# A minibinder against a DUF5753 domain: side chains along two helices and a tail

The starting design was an 82-residue minibinder that laid two helices and a C-terminal tail against a DUF5753 domain-containing protein.

Target sequence: MRTLASNYDCSDDIYIDALAAMANETEPGWWEQYRGTLPSGLLDIAELEWHAKRLLTAQIVHLPGLLHTEEYARAVFDSGLPRMSRLEVELRVKHRMDRQQVLAEPISLPYIGYIHEAALRMQFGGRKVTQNQLDHLEVMSERDNITLRIIPVSCDGFPGAGHALLYAEGPVPQLDTVQLDSTHGPEFLHADAQLAKFRVHLDWMDANSLSPEESRGLIHAVAREL

Starting binder: MFMYFLMAYRARKLKRKIARRAIKLLSRRDDDDDDDDDDIVEELRRLLRKLVIVPEIYAKFKKKARKYRKYDRDDDDDVVFI

The helices covered the target's Tyr8 to Glu25 stretch and reached toward its Glu47, Leu175 and His190. The tail ended in the binder's Val80, Phe81 and Ile82, whose backbone hydrogen-bonded to the target's Gly65, Arg96, Arg99 and Asp181.

All structures and outcomes here were computed, so treat them as plausible but untested by experiment. Each design made its swaps on the current lead, meaning the best binder up to that point.

## Helix faces and the tail

The first design was Ala11Trp + Phe81Glu. Ala11 only grazed the target's Leu19, while Phe81 lay against its His62, Val76 and Phe77. Compared with the starting design, predicted binding was far worse. No reliable pose emerged. A carboxylate in a greasy site and a bulky indole in place of a methyl were both plausible causes.

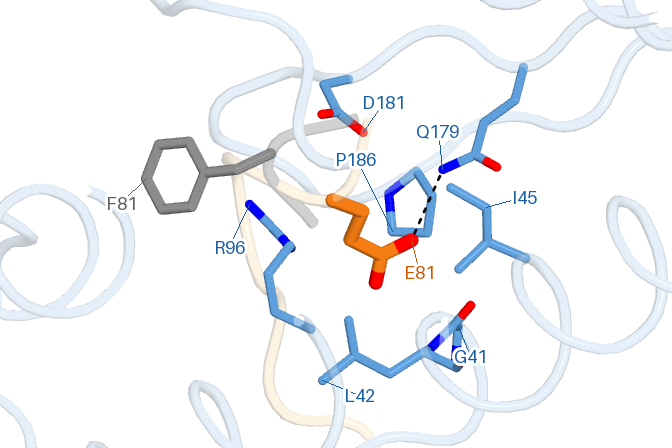
Phe81Glu near target Ile45, Arg96 and Asp181, with the old side chain gray, the new one orange and target residues blue. In every panel, a dashed line is a polar contact in that particular model; the discussion ignores those that don't recur across predictions.

Next came Arg10Ser + Lys17Asn. Arg10 hydrogen-bonded to the target's Thr177 and the backbone of Gln174 and Asp176, and Lys17 formed a salt bridge with target Asp12. This pair gave a worse predicted binder. Ser10 hardly reached the target and Asn17 kept no lasting contact, so lost length and positive charge probably explained the drop, although the binder's Lys50 picked up Asp12.

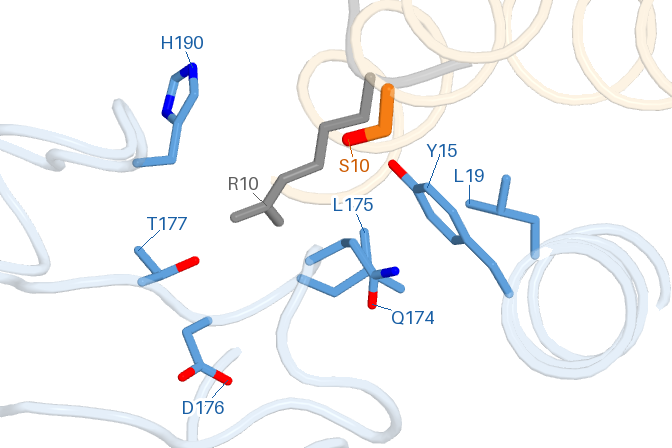
Arg10Ser beside target Gln174, Leu175, Asp176 and Thr177.

In Ile18Glu + Ile57Tyr, the first isoleucine had only brushed the target's Ile16, and the second had rested on its Leu19 and Ala20. The predicted effect on binding was a large loss. The model could not place this binder with confidence. Tyrosine may have crowded a close helix-to-helix fit, but the added charge at 18 could also have been responsible.

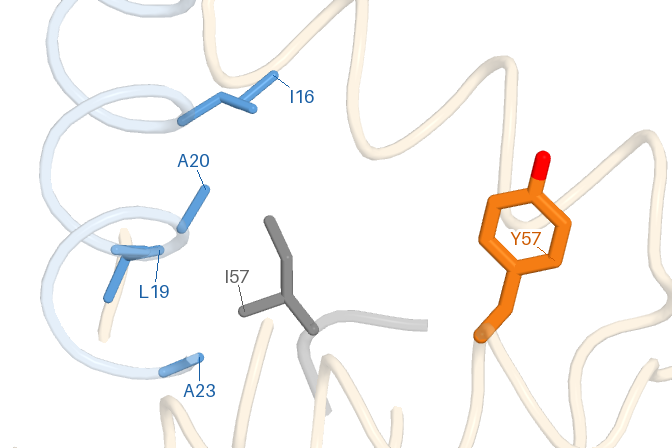
Ile57Tyr, laid onto the earlier design's pose, with target Ile16, Leu19, Ala20 and Ala23.

Arg10Lys + Asp78Glu changed the arginine that bonded to the target's Gln174, Asp176 and Thr177, plus an aspartate that skimmed target residues 182 to 186. Against the current lead, predicted binding came out about level, so neither swap was kept. Lys10 retained the Gln174 backbone bond and leaned on Leu175, while Glu78 gained a salt bridge with target Arg92. A long cation seemed sufficient at 10, unless the new bridge masked a cost.

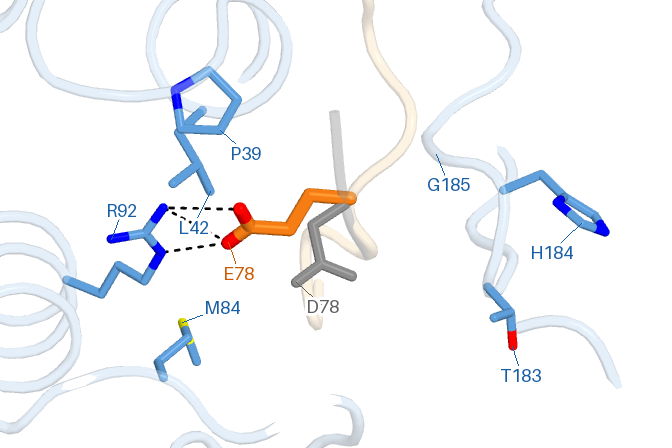
Asp78Glu with target Pro39, Arg92 and Thr183.

## The N-terminus and the approach to the tail

Met3Phe + Val79Arg replaced a methionine lying on the target's Glu47 and Leu48 and a valine touching its Ser182. The result was a better predicted binder, and it became the current lead. Phe3 kept methionine's partners and added target Met22 and Asp44. Arg79 hydrogen-bonded to the backbone of target Leu81 and Pro82, and through its own backbone to Arg92. The ring probably covered more surface and the arginine reached otherwise distant carbonyls, but their shares could not be separated.

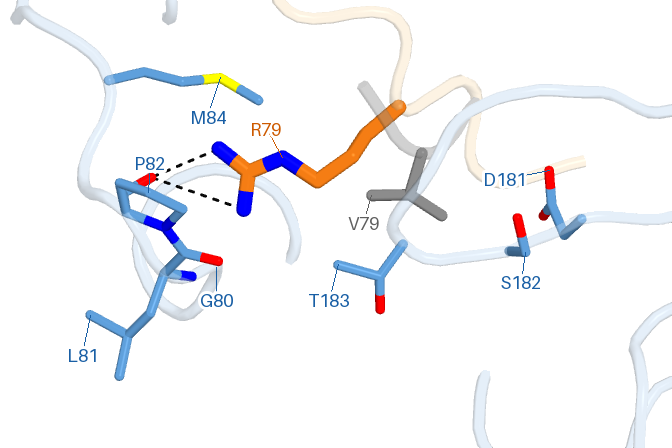
Val79Arg among target Gly80, Leu81, Pro82 and Thr183.

Phe2Gln + Tyr68Arg followed. Phe2 touched the target's Phe188 and made a backbone hydrogen bond to its Asp44, while Tyr68 rested against target Arg35. The prediction was a gain in binding, so both swaps joined the current lead. Gln2 made little contact, but Arg68 formed salt bridges with target Glu32 and Glu47. Those bridges were the likeliest benefit, apparently outweighing the like charge of nearby Arg35, though neither swap was tested alone.

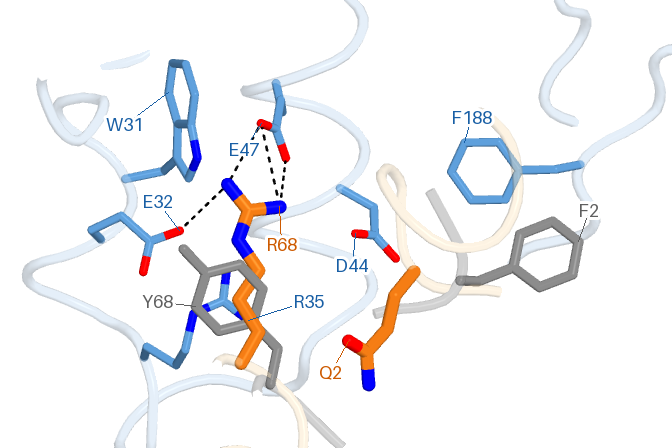
Tyr68Arg and Phe2Gln with target Glu32, Arg35, Asp44, Glu47 and Phe188.

## Around target Met22 and along the tail

Phe3Leu + Phe61Met replaced two rings that shared the target's Met22. Phe3 also met target Glu47, Leu48 and His51, and Phe61 covered Leu19 and Ala23. Relative to the current lead, modelled binding fell sharply. Neither replacement reached Met22, and Leu3 also missed His51. Both were still hydrophobic, which suggested that size and shape mattered here.

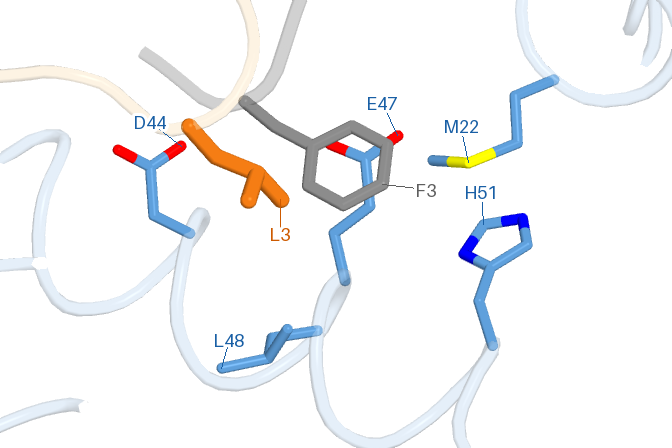
Phe3Leu with target Met22, Glu47, Leu48 and His51.

Next was Lys60Tyr + Ile82Tyr. Lys60 touched the target's Ala23 and hydrogen-bonded to Asn24, while Ile82 sat in a target pocket formed by Ile45, residues 164 to 166 and residues 179 to 181. This made a much weaker binder in the model. Tyr60 traded Asn24 for a bond to the Ala23 backbone. Tyr82 found new hydrogen bonds but lost Ile45, Leu166 and Arg99, perhaps because the phenol did not seat as isoleucine had.

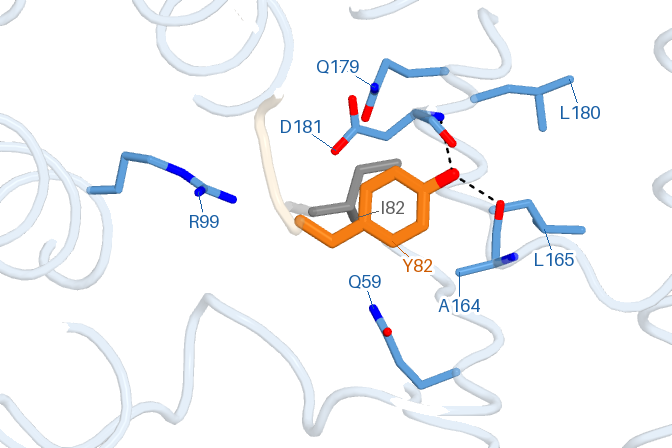
Ile82Tyr with target Arg99, Ala164, Leu165, Gln179 and Asp181.

Ile57Ala + Arg79Tyr altered the isoleucine on target Leu19 and Ala20 and the arginine bonded to the target's Leu81 and Pro82 backbone. Binding was predicted to suffer a large loss. Ala57 scarcely reached the target helix, and Tyr79 moved to target Asp181, Ser182 and Thr183, giving up arginine's bonds. With tyrosine at 57 also part of a poor design, a medium-sized hydrophobe looked best there, though neither result isolated it.

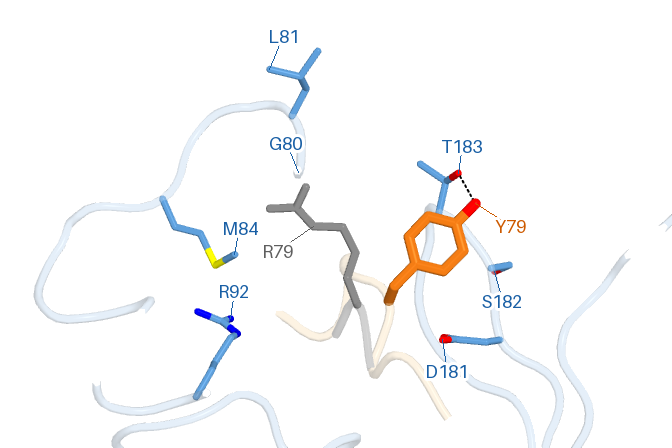
Arg79Tyr with target Leu81, Asp181, Ser182 and Thr183.

## The first helix and its partners

Phe3Tyr + Ile18Pro changed the ring lying between target Met22 and His51, and an isoleucine that just brushed target Asp12 and Ile16. Next to the current lead, its predicted binding was far poorer. No dependable pose was found. Proline lacks the backbone NH that a helix needs, so disruption of the binder's first helix was the natural suspect.

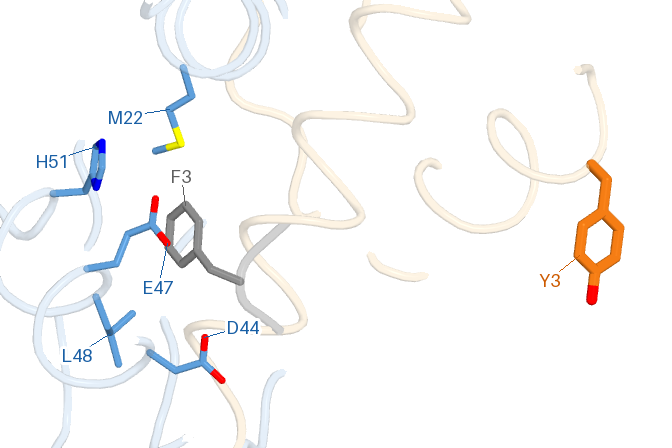
Phe3Tyr, laid onto the earlier design's pose, with target Met22, Glu47, Leu48 and His51.

In Arg21Lys + Phe61Ala, the arginine had touched the target's Tyr8 and bridged its Asp9 and Asp12, and the ring had covered target Leu19, Met22 and Ala23. The model gave a much worse binder. Lys21 held only Asp12, and Ala61 had no stable contact. The binder's Phe3 and Met7 also lost contacts, suggesting that removing the ring unsettled the neighboring packing.

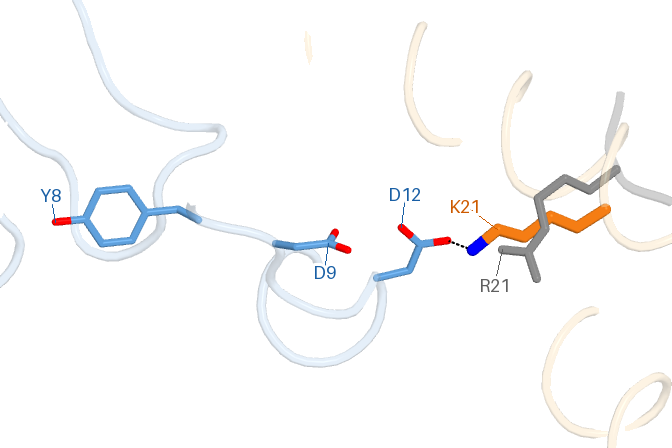
Arg21Lys with target Tyr8, Asp9 and Asp12.

Phe3Tyr + Asp78Leu revisited the ring by target Met22 and His51, along with an aspartate now touching target Pro186. The call was no real change in predicted binding, and the current lead stayed. Tyr3 kept Glu47, Leu48 and the backbone bond to Asp44, while Leu78 made only glancing contact. Tyrosine therefore seemed acceptable at 3 even without Met22 and His51, which strengthened the case against proline at 18.

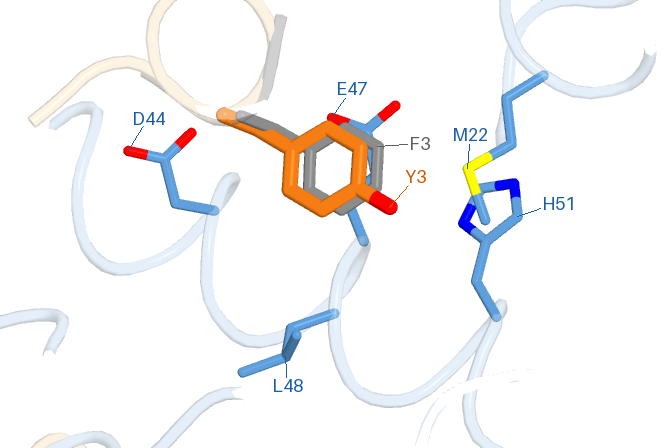
Phe3Tyr with target Met22, Asp44, Glu47, Leu48 and His51.

Phe3Met + Phe61Arg again replaced both rings flanking the target's Met22. Against the current lead, computed binding was far worse. The model settled on no trustworthy pose. Since the starting design had docked with Met3, the likelier cause was arginine's charge on the hydrophobic patch beneath position 61.

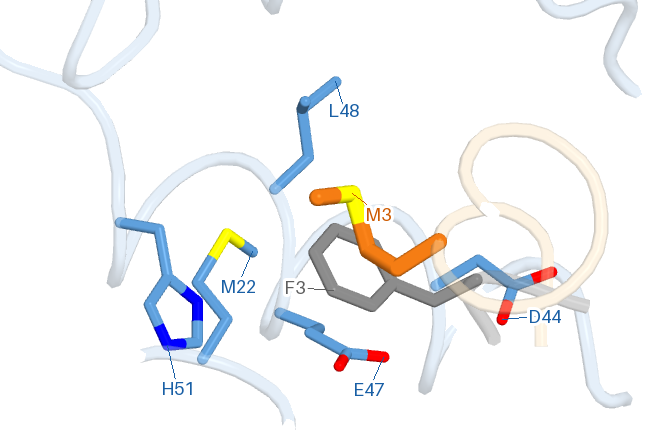
Phe3Met with target Met22, Glu47, Leu48 and His51.

## The two ends of the chain and the loop before the tail

Phe3Asp + Ile82Phe changed the ring beside target Asp44 and Glu47 and the isoleucine in the target's Ile45 and Leu166 pocket. This was predicted to be a much poorer binder. Asp3 made no persistent contact, plausibly repelled by those acids. Phe82 kept the pocket contacts but lost the backbone bonds to target Arg99 and Asp181, so a ring may have shifted the chain end.

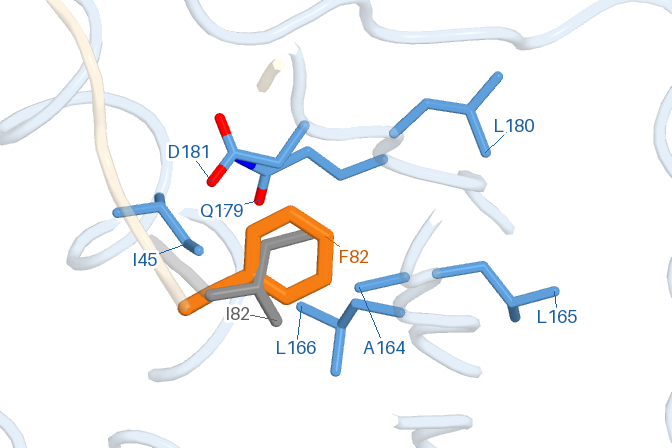
Ile82Phe with target Ile45, Ala164, Leu165, Leu166 and Asp181.

Phe61Ser + Arg79Met replaced the ring on target Leu19, Met22 and Ala23 and the arginine bonded to target Leu81 and Pro82. The computed verdict on binding was a large loss. No convincing pose remained to inspect. Valine at 79 had supported a pose in the starting design, so a small polar residue at 61 was the more probable cause.

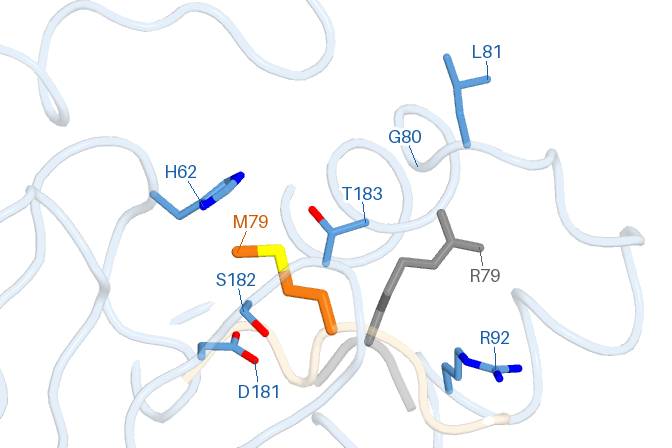
Arg79Met with target Gly80, Leu81, Arg92 and Thr183.

Gln2Asp + Ile82Leu altered a glutamine that only grazed target Asp44 and the isoleucine filling the terminal pocket. Predicted binding roughly matched the current lead, which was retained. Asp2 sat near the like-charged Asp44 without evident cost. Leu82 lost target Leu180 and the Asp181 backbone bond but still touched Ile45 and Leu166, suggesting that a similar aliphatic shape sufficed.

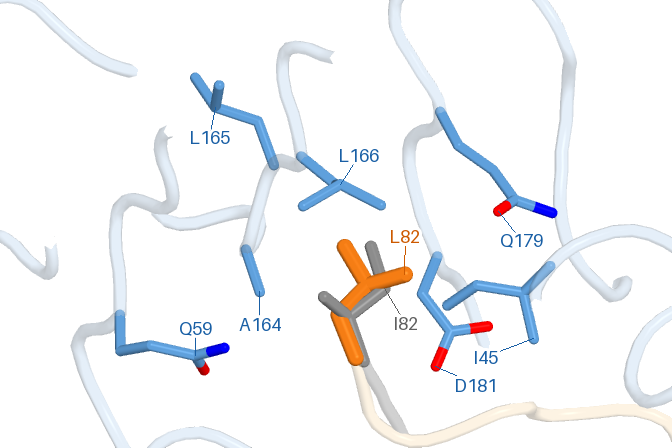
Ile82Leu with target Ile45, Ala164, Leu165, Leu166 and Gln179.

In Arg68Leu + Asp78Ser, the arginine had bridged target Glu32 and Glu47, and the aspartate had touched target Pro186. Binding was essentially unchanged in the model, so the swaps were dropped. Leu68 only rested on target Arg35, while Ser78 made a backbone hydrogen bond with target Thr183. Either that bond and relief from Arg35's charge compensated, or Arg68's bridges mattered less than they had appeared to.

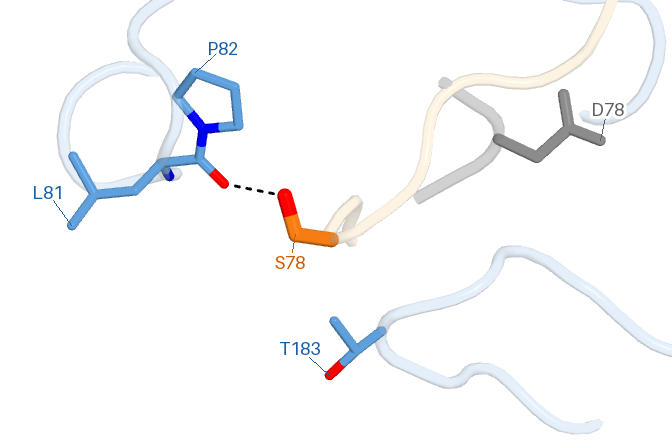
Asp78Ser, with the old binder laid onto the new pose, near target Leu81, Pro82 and Thr183.

Asp72Glu + Ile82Val changed an aspartate salt-bridged to target Arg35 and the isoleucine in the terminal pocket. The predicted effect on binding was negligible, and the current lead stood. Glu72 lost the bridge, which was apparently dispensable. Val82 gave up target Leu180 and the Arg99 bond but held the other pocket contacts, again consistent with a site suited to branched aliphatic side chains.

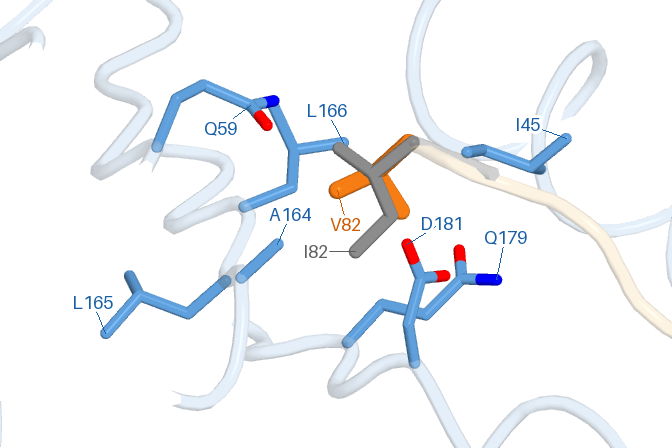
Ile82Val with target Ile45, Ala164, Leu165, Leu166 and Asp181.

## What this target wants from a binder

The best design overall carried Phe2Gln + Met3Phe + Tyr68Arg + Val79Arg. It was predicted to bind better than the starting design, with a confidently modelled interface.

Final binder: MQFYFLMAYRARKLKRKIARRAIKLLSRRDDDDDDDDDDIVEELRRLLRKLVIVPEIYAKFKKKARKRRKYDRDDDDDRVFI

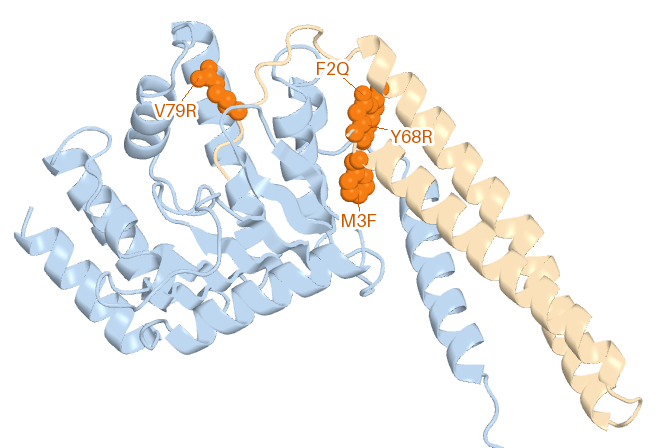
The whole final complex, with the target pale blue, the binder pale orange and side chains that differ from the start as orange spheres.

Because swaps came in pairs, the preferences at single positions were inferences. The predictions favored hydrophobic cover over the target's Leu19, Met22 and Ala23, with phenylalanine at binder position 61, isoleucine at 57 and an aromatic ring at 3. Every design that replaced Phe61 was predicted to bind far worse. In the tail, they favored keeping Phe81 and a branched aliphatic residue at 82, whether isoleucine, leucine or valine.

Around these anchors, the predictions favored long cations: arginine or lysine at binder position 10 for the target's Gln174 backbone, Lys17 and Arg21 for its Asp9 and Asp12 patch, and Arg79 for its Leu81 and Pro82 backbone. Arg68 suited the target's Glu32 and Glu47 but seemed replaceable, and binder positions 2, 72 and 78 looked permissive.

The changes to avoid, on these predictions, were acids at binder positions 3 and 81, small or charged residues at 61, a much smaller or larger side chain at 57, rings at 82, and proline within the first helix.